Side-chain changes in a minibinder against a bacterial four helix bundle protein

The target was a bacterial four helix bundle protein with this sequence: MLKNFRTYQLAVNFYRQSLCQKLPSELRSQFTRAASSIALNLAEGAGRRTNADQKRFFQIAMGSLRECQAILDLAYLAEHPAKLTADALGAHIYKLIRSYQ

The starting minibinder had this sequence: MKESVRKEIKRLSIESFKHWALHKAKKKAGASFKEIVDEFKKGSKYDDKVLDIIEENNVTSEELEEVLKEVAKDPELLDFLKQ

All structures and binding changes described here were predicted by a computational model, and none was measured.

Here is the takeaway for Val37Phe: predicted binding deteriorated, so the starting design remained the parent sequence. Val37, in the binder's second helix, had rested against target Tyr8 and Ala43. With phenylalanine, the model could not place the binder reliably, suggesting that the ring was too large for this space.

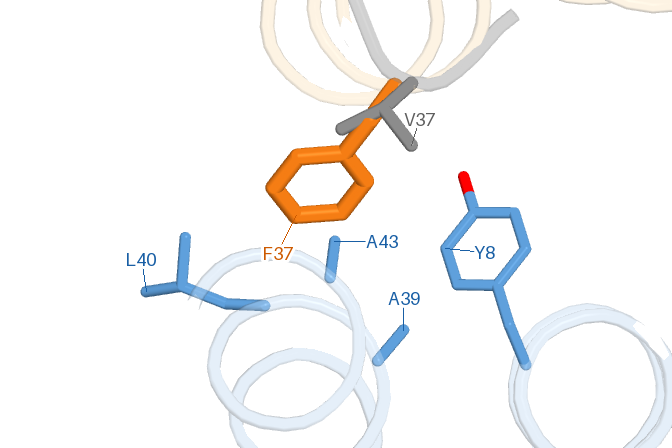
Val37Phe is shown with the old side chain in gray, the new one in orange, and target Tyr8, Ala39, Leu40 and Ala43 in blue. In every panel, a dashed line is a polar contact in that particular model; the text counts only contacts that most of the models share.

Carrying Leu51Ala, the binder was predicted to bind less well than the parent sequence. Leu51, also in the second helix, had covered target Thr32 and Arg33, and the variant had no dependable bound arrangement. A methyl group was probably too short to supply that nonpolar cover, and leucine stayed.

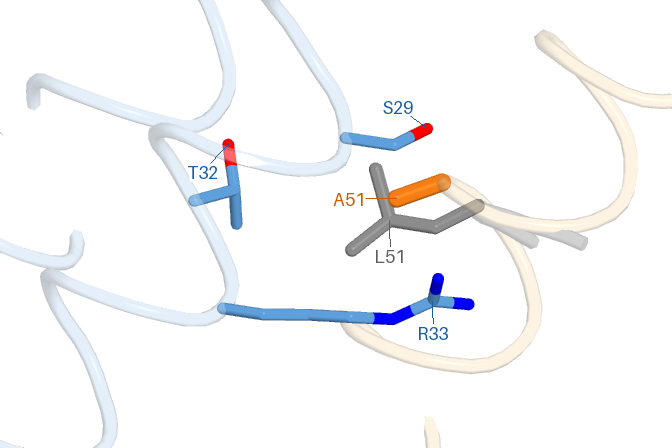
The Leu51Ala variant is laid onto the parent's pose beside target Ser29, Thr32 and Arg33.

Taken alone, Leu68Ile was expected to leave binding about as tight as before. In the binder's third helix, Leu68 had only grazed target Cys20, and its isomer made no lasting contact. Little seemed at stake in the exchange, which was not kept.

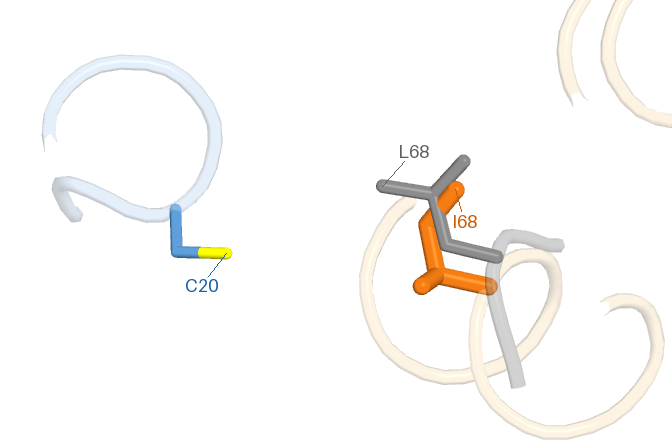
Leu68Ile is shown near target Cys20.

Introducing Phe17Glu raised the binder's predicted affinity. Phe17, in the first helix, had no consistent partner on the target, whereas glutamate formed a salt bridge with target Arg16. The backbone of binder Asp48 also gained a hydrogen bond to target Arg33. Pairing opposite charges plausibly explained the gain, and this variant became the parent sequence.

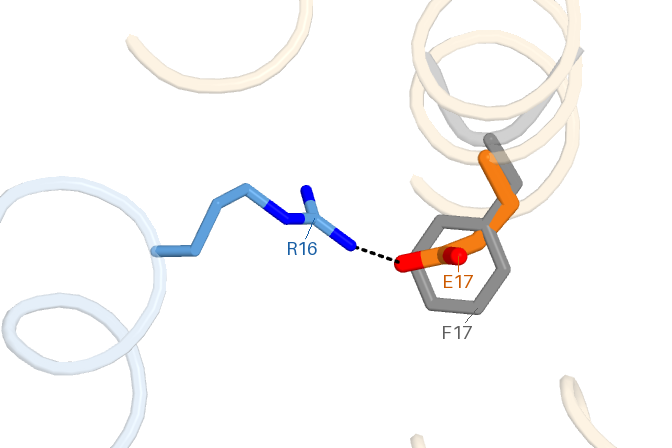
Phe17Glu is shown with target Arg16.

According to the model, Asp47Ala likely diminished binding by a wide margin. Asp47, in the binder's second helix, had hydrogen-bonded to target Tyr15 while lying against that ring and target Leu19. Alanine cannot make that side-chain bond and offers less surface, which may be why no convincing complex emerged. Aspartate was retained.

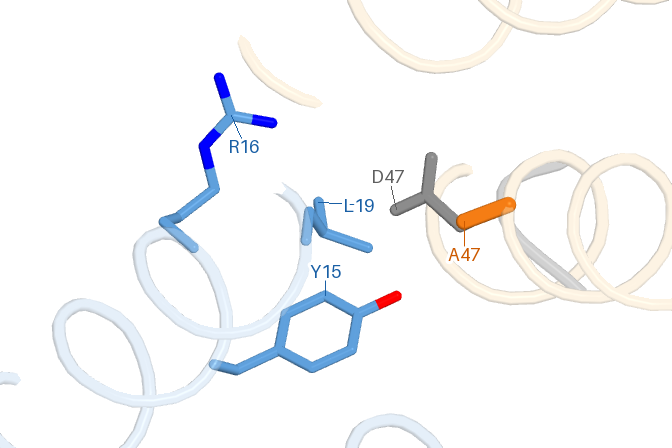
Asp47Ala is shown with target Tyr15, Arg16 and Leu19.

The takeaway for Leu68Arg was that predicted binding improved. Where leucine had lacked a stable contact, arginine leaned on target Leu19 and hydrogen-bonded to its backbone. A long side chain ending in hydrogen-bond donors apparently offered what neither leucine nor isoleucine could. The change was carried forward.

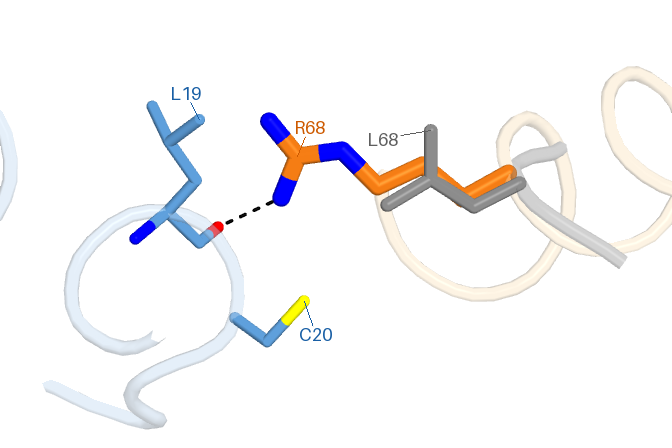
Leu68Arg is shown beside target Leu19 and Cys20.

With Phe33Lys, the binder's modelled binding was impaired relative to the parent sequence. Phe33, in the second helix, had nestled among target Phe5, Tyr8, Ala43 and Ala46, but lysine held on to Phe5 alone. A flexible, charged chain seemed a poor substitute for a broad ring in this hydrophobic patch, and it was dropped.

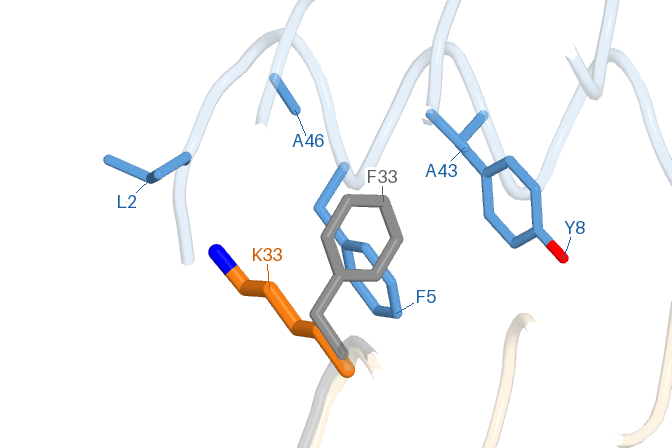
Phe33Lys is shown among target Leu2, Phe5, Tyr8, Ala43 and Ala46.

On its own, the Phe33Glu variant was predicted to bind far less tightly than the parent sequence. Glutamate lost all the ring's partners, instead touching target Met1 and hydrogen-bonding to its backbone. Having less hydrocarbon than lysine, it was presumably even less suited to the patch. Phenylalanine stayed.

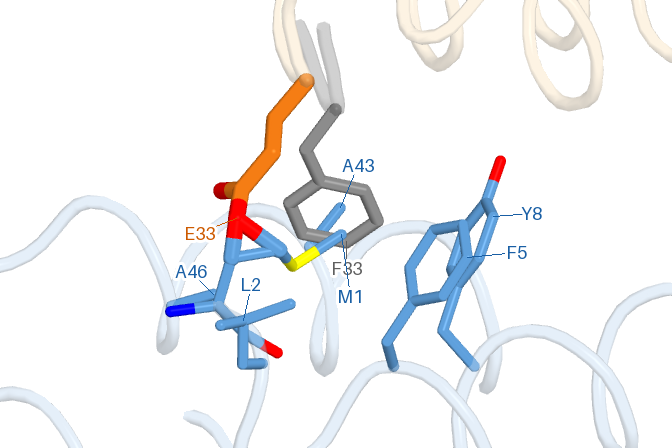
Phe33Glu is shown among target Met1, Phe5, Tyr8, Ala43 and Ala46.

Introducing Glu55Arg kept computed affinity about level. Glu55, in the binder's second helix, had touched and hydrogen-bonded to target Ser29, and arginine preserved a hydrogen bond there. Meanwhile, target Arg28 gained contact with binder Leu51 but lost its bond to the backbone of binder Val59. A serine hydroxyl can donate or accept, which may explain why either charge was tolerated. The change was not adopted.

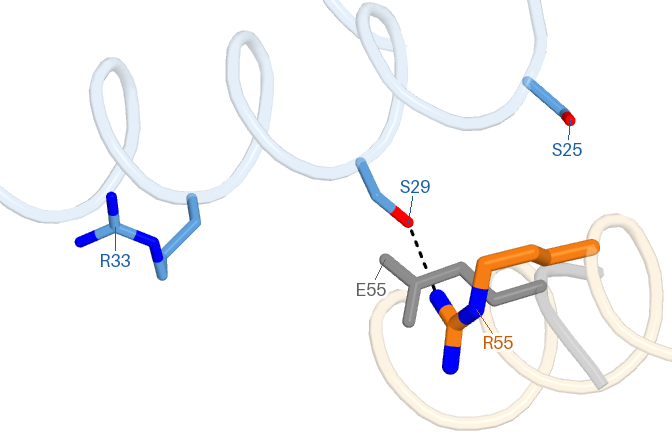
Glu55Arg is shown with target Ser25, Ser29 and Arg33.

From what the model said, Ser44Leu likely enhanced binding. Ser44, in the binder's second helix, had met only target Tyr15, while leucine also reached target Ser36 and Leu40, although binder His23 lost contact with target Val12. A nonpolar, helix-favoring residue may simply have suited this site better than serine. Leucine entered the parent sequence.

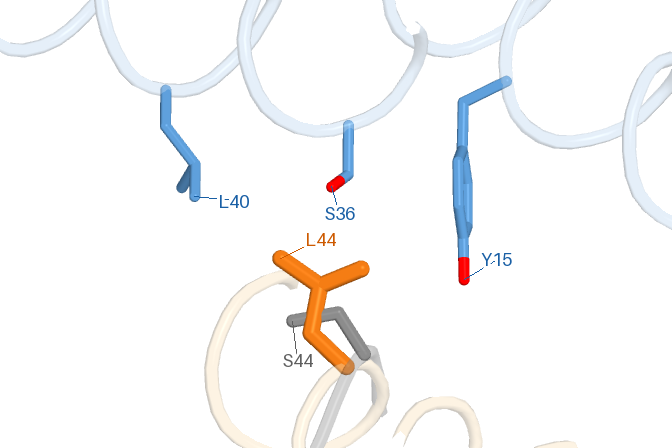
Ser44Leu is shown with target Tyr15, Ser36 and Leu40.

For Asp52Glu, the takeaway was weaker predicted binding. Asp52, in the binder's second helix, had formed a salt bridge with target Arg33, which glutamate merely brushed. Binder Asp48 also lost its salt bridge and backbone hydrogen bond to that arginine. Since the charge was unchanged, the extra methylene probably upset the geometry, and aspartate stayed.

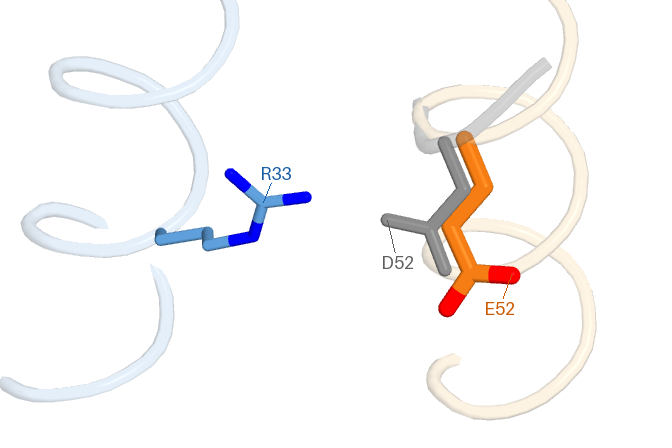
Asp52Glu is shown beside target Arg33.

Carrying Leu44Ala, the binder was essentially unchanged in predicted binding. Alanine gave up leucine's packing against target Tyr15, Ser36 and Leu40, keeping only a faint touch on Tyr15. Those contacts therefore did not readily explain leucine's advantage over serine, which may have come from removing a hydroxyl or steadying the helix. The parent sequence kept leucine.

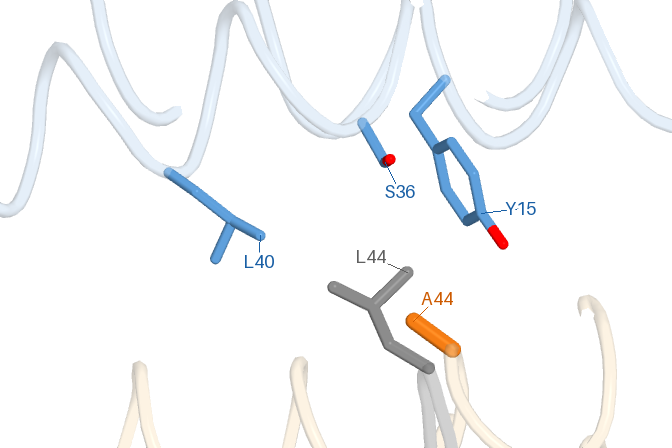
Leu44Ala is shown with target Tyr15, Ser36 and Leu40.

Taken alone, the Ile54Ala variant was expected to bind more tightly than the parent sequence. Both side chains, in the second helix, only skimmed target Arg28, so direct contact did not explain the result. Elsewhere, binder Ser61 gained contact with target Lys22 and a bond to the backbone of target Leu23, and binder Leu64 met target Arg28, while binder Leu51 left target Arg33. Removing bulk perhaps let the third helix settle closer. The change was kept.

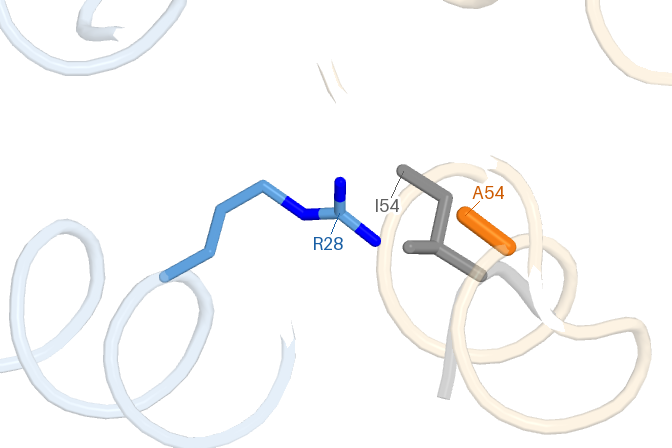
Ile54Ala is shown near target Arg28.

Introducing Asp48Tyr raised the modelled affinity. This second-helix position traded a salt bridge with target Arg33 for packing against it, and added a hydrogen bond to target Ser36. Aromatic rings sit well against arginine, and tyrosine's hydroxyl probably let it serve the serine too. This variant became the parent sequence.

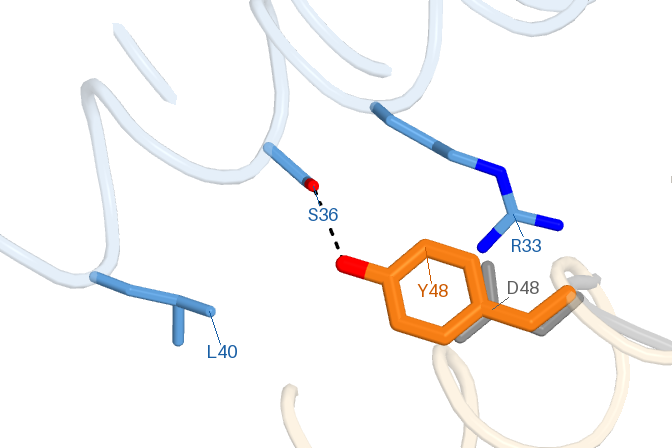
Asp48Tyr is shown with target Arg33, Ser36 and Leu40.

By the model's account, Ile36Glu likely had little effect on binding. Ile36, in the binder's second helix, had lain against target Phe5, whereas glutamate hydrogen-bonded to target Gln9. Binder Lys27 made the same switch, and binder His23 lost its bond to target Tyr8. Gains and losses seemed to cancel, and isoleucine remained.

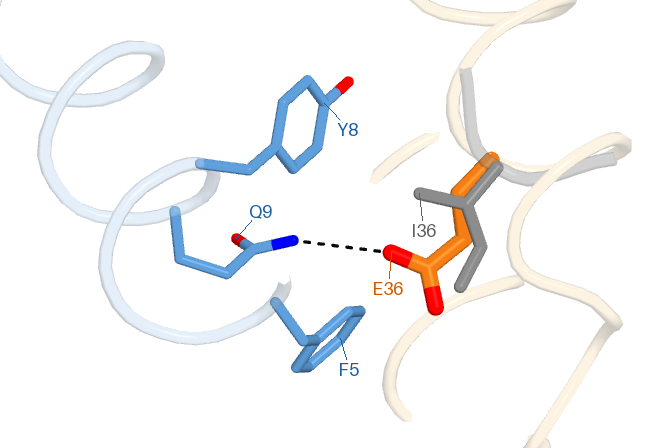
Ile36Glu is shown with target Phe5, Tyr8 and Gln9.

The takeaway for Tyr48Trp was that computed binding deteriorated. Tryptophan still lay against target Arg33, but the hydrogen bond to target Ser36 disappeared. This suggested that a ring alone was not enough and that the hydroxyl mattered. Tyrosine stayed.

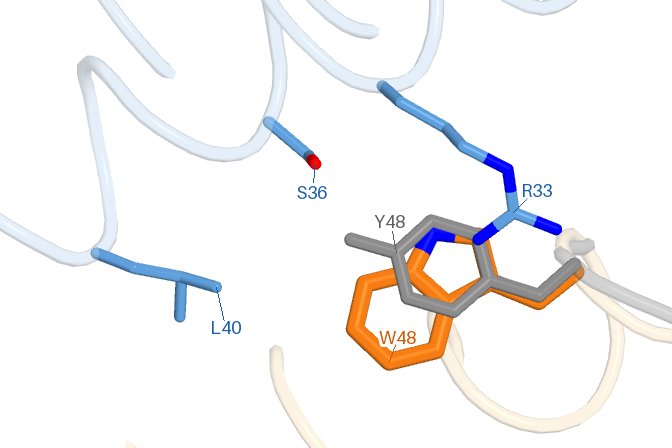
Tyr48Trp is shown with target Arg33, Ser36 and Leu40.

Carrying Phe40Tyr, the binder was predicted to bind more weakly than the parent sequence. This second-helix ring kept its contacts with target Val12, Tyr15, Ala39 and Leu40 and added a hydrogen bond to the backbone of target Ser36. Binder His23 and Ile36 even gained contact with target Val12 and Tyr8, respectively. The contacts did not explain the loss, though burying a hydroxyl may have cost more than its bond repaid. The change was dropped.

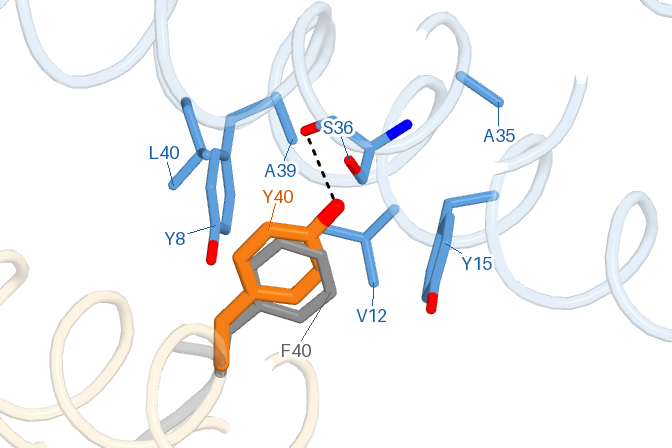
Phe40Tyr is shown among target Val12, Tyr15, Ser36, Ala39 and Leu40.

On its own, the Glu65Ser variant was expected to bind about as tightly as the parent sequence. In the binder's third helix, glutamate had scarcely reached target Cys20, and serine scarcely reached target Lys22. The position appeared peripheral, and glutamate stayed.

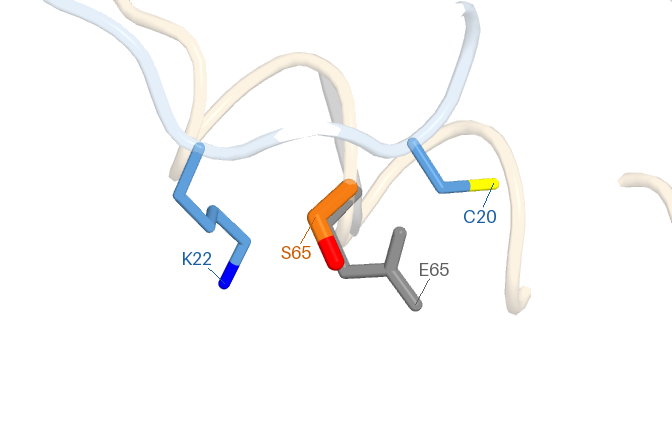
Glu65Ser is shown near target Cys20 and Lys22.

Introducing Ala54Ser left predicted affinity about where it was. Serine, like alanine, made only glancing contact with target Arg28, consistent with small size mattering more here than polarity. Alanine was retained.

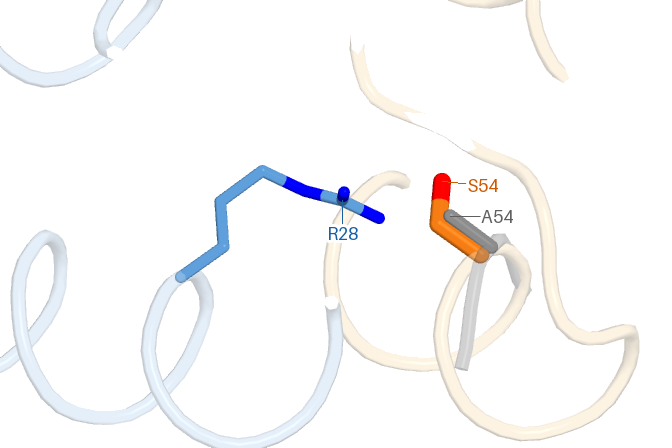
Ala54Ser is shown near target Arg28.

The best design overall carried Phe17Glu + Ser44Leu + Asp48Tyr + Ile54Ala + Leu68Arg. Its interface was modelled with confidence, and it was predicted to bind far better than the start.

Its sequence was: MKESVRKEIKRLSIESEKHWALHKAKKKAGASFKEIVDEFKKGLKYDYKVLDIAEENNVTSEELEEVRKEVAKDPELLDFLKQ

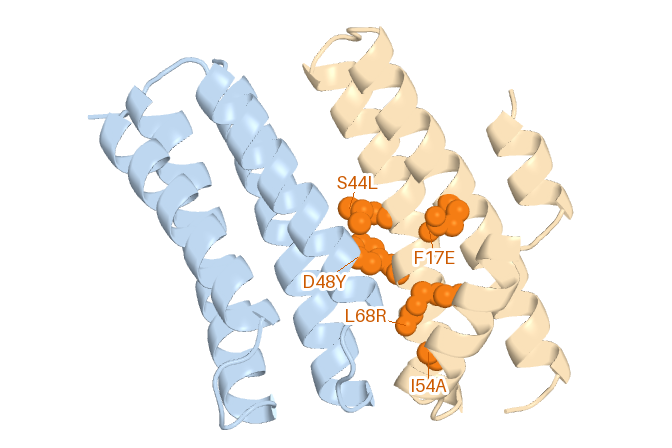
The final complex is shown with the target in pale blue, the binder in pale orange and the side chains that differ from the start as orange spheres.

For this target, the predictions favored a closely fitted nonpolar face on the binder's second helix. That meant Phe33 against target Phe5, Tyr8, Ala43 and Ala46, a compact Val37 against target Tyr8 and Ala43, Phe40 against target Val12, Tyr15, Ala39 and Leu40, and Leu51 against target Thr32. Either leucine or alanine served at binder position 44, and a small residue was preferred at 54.

Around that face, they favored polar groups with suitable reach: binder Glu17 and Asp52 paired with target Arg16 and Arg33, respectively, binder Asp47 bonded to target Tyr15, binder Tyr48 spanning target Arg33 and Ser36, and binder Arg68 reaching the backbone of target Leu19. Binder positions 36, 55 and 65 tolerated the changes tried. The predictions argued most strongly against glutamate at 33 and alanine at 47, and also against lysine at 33, a bulky ring at 37, a hydroxyl on the ring at 40, tryptophan at 48, a trimmed side chain at 51 and a longer acid at 52.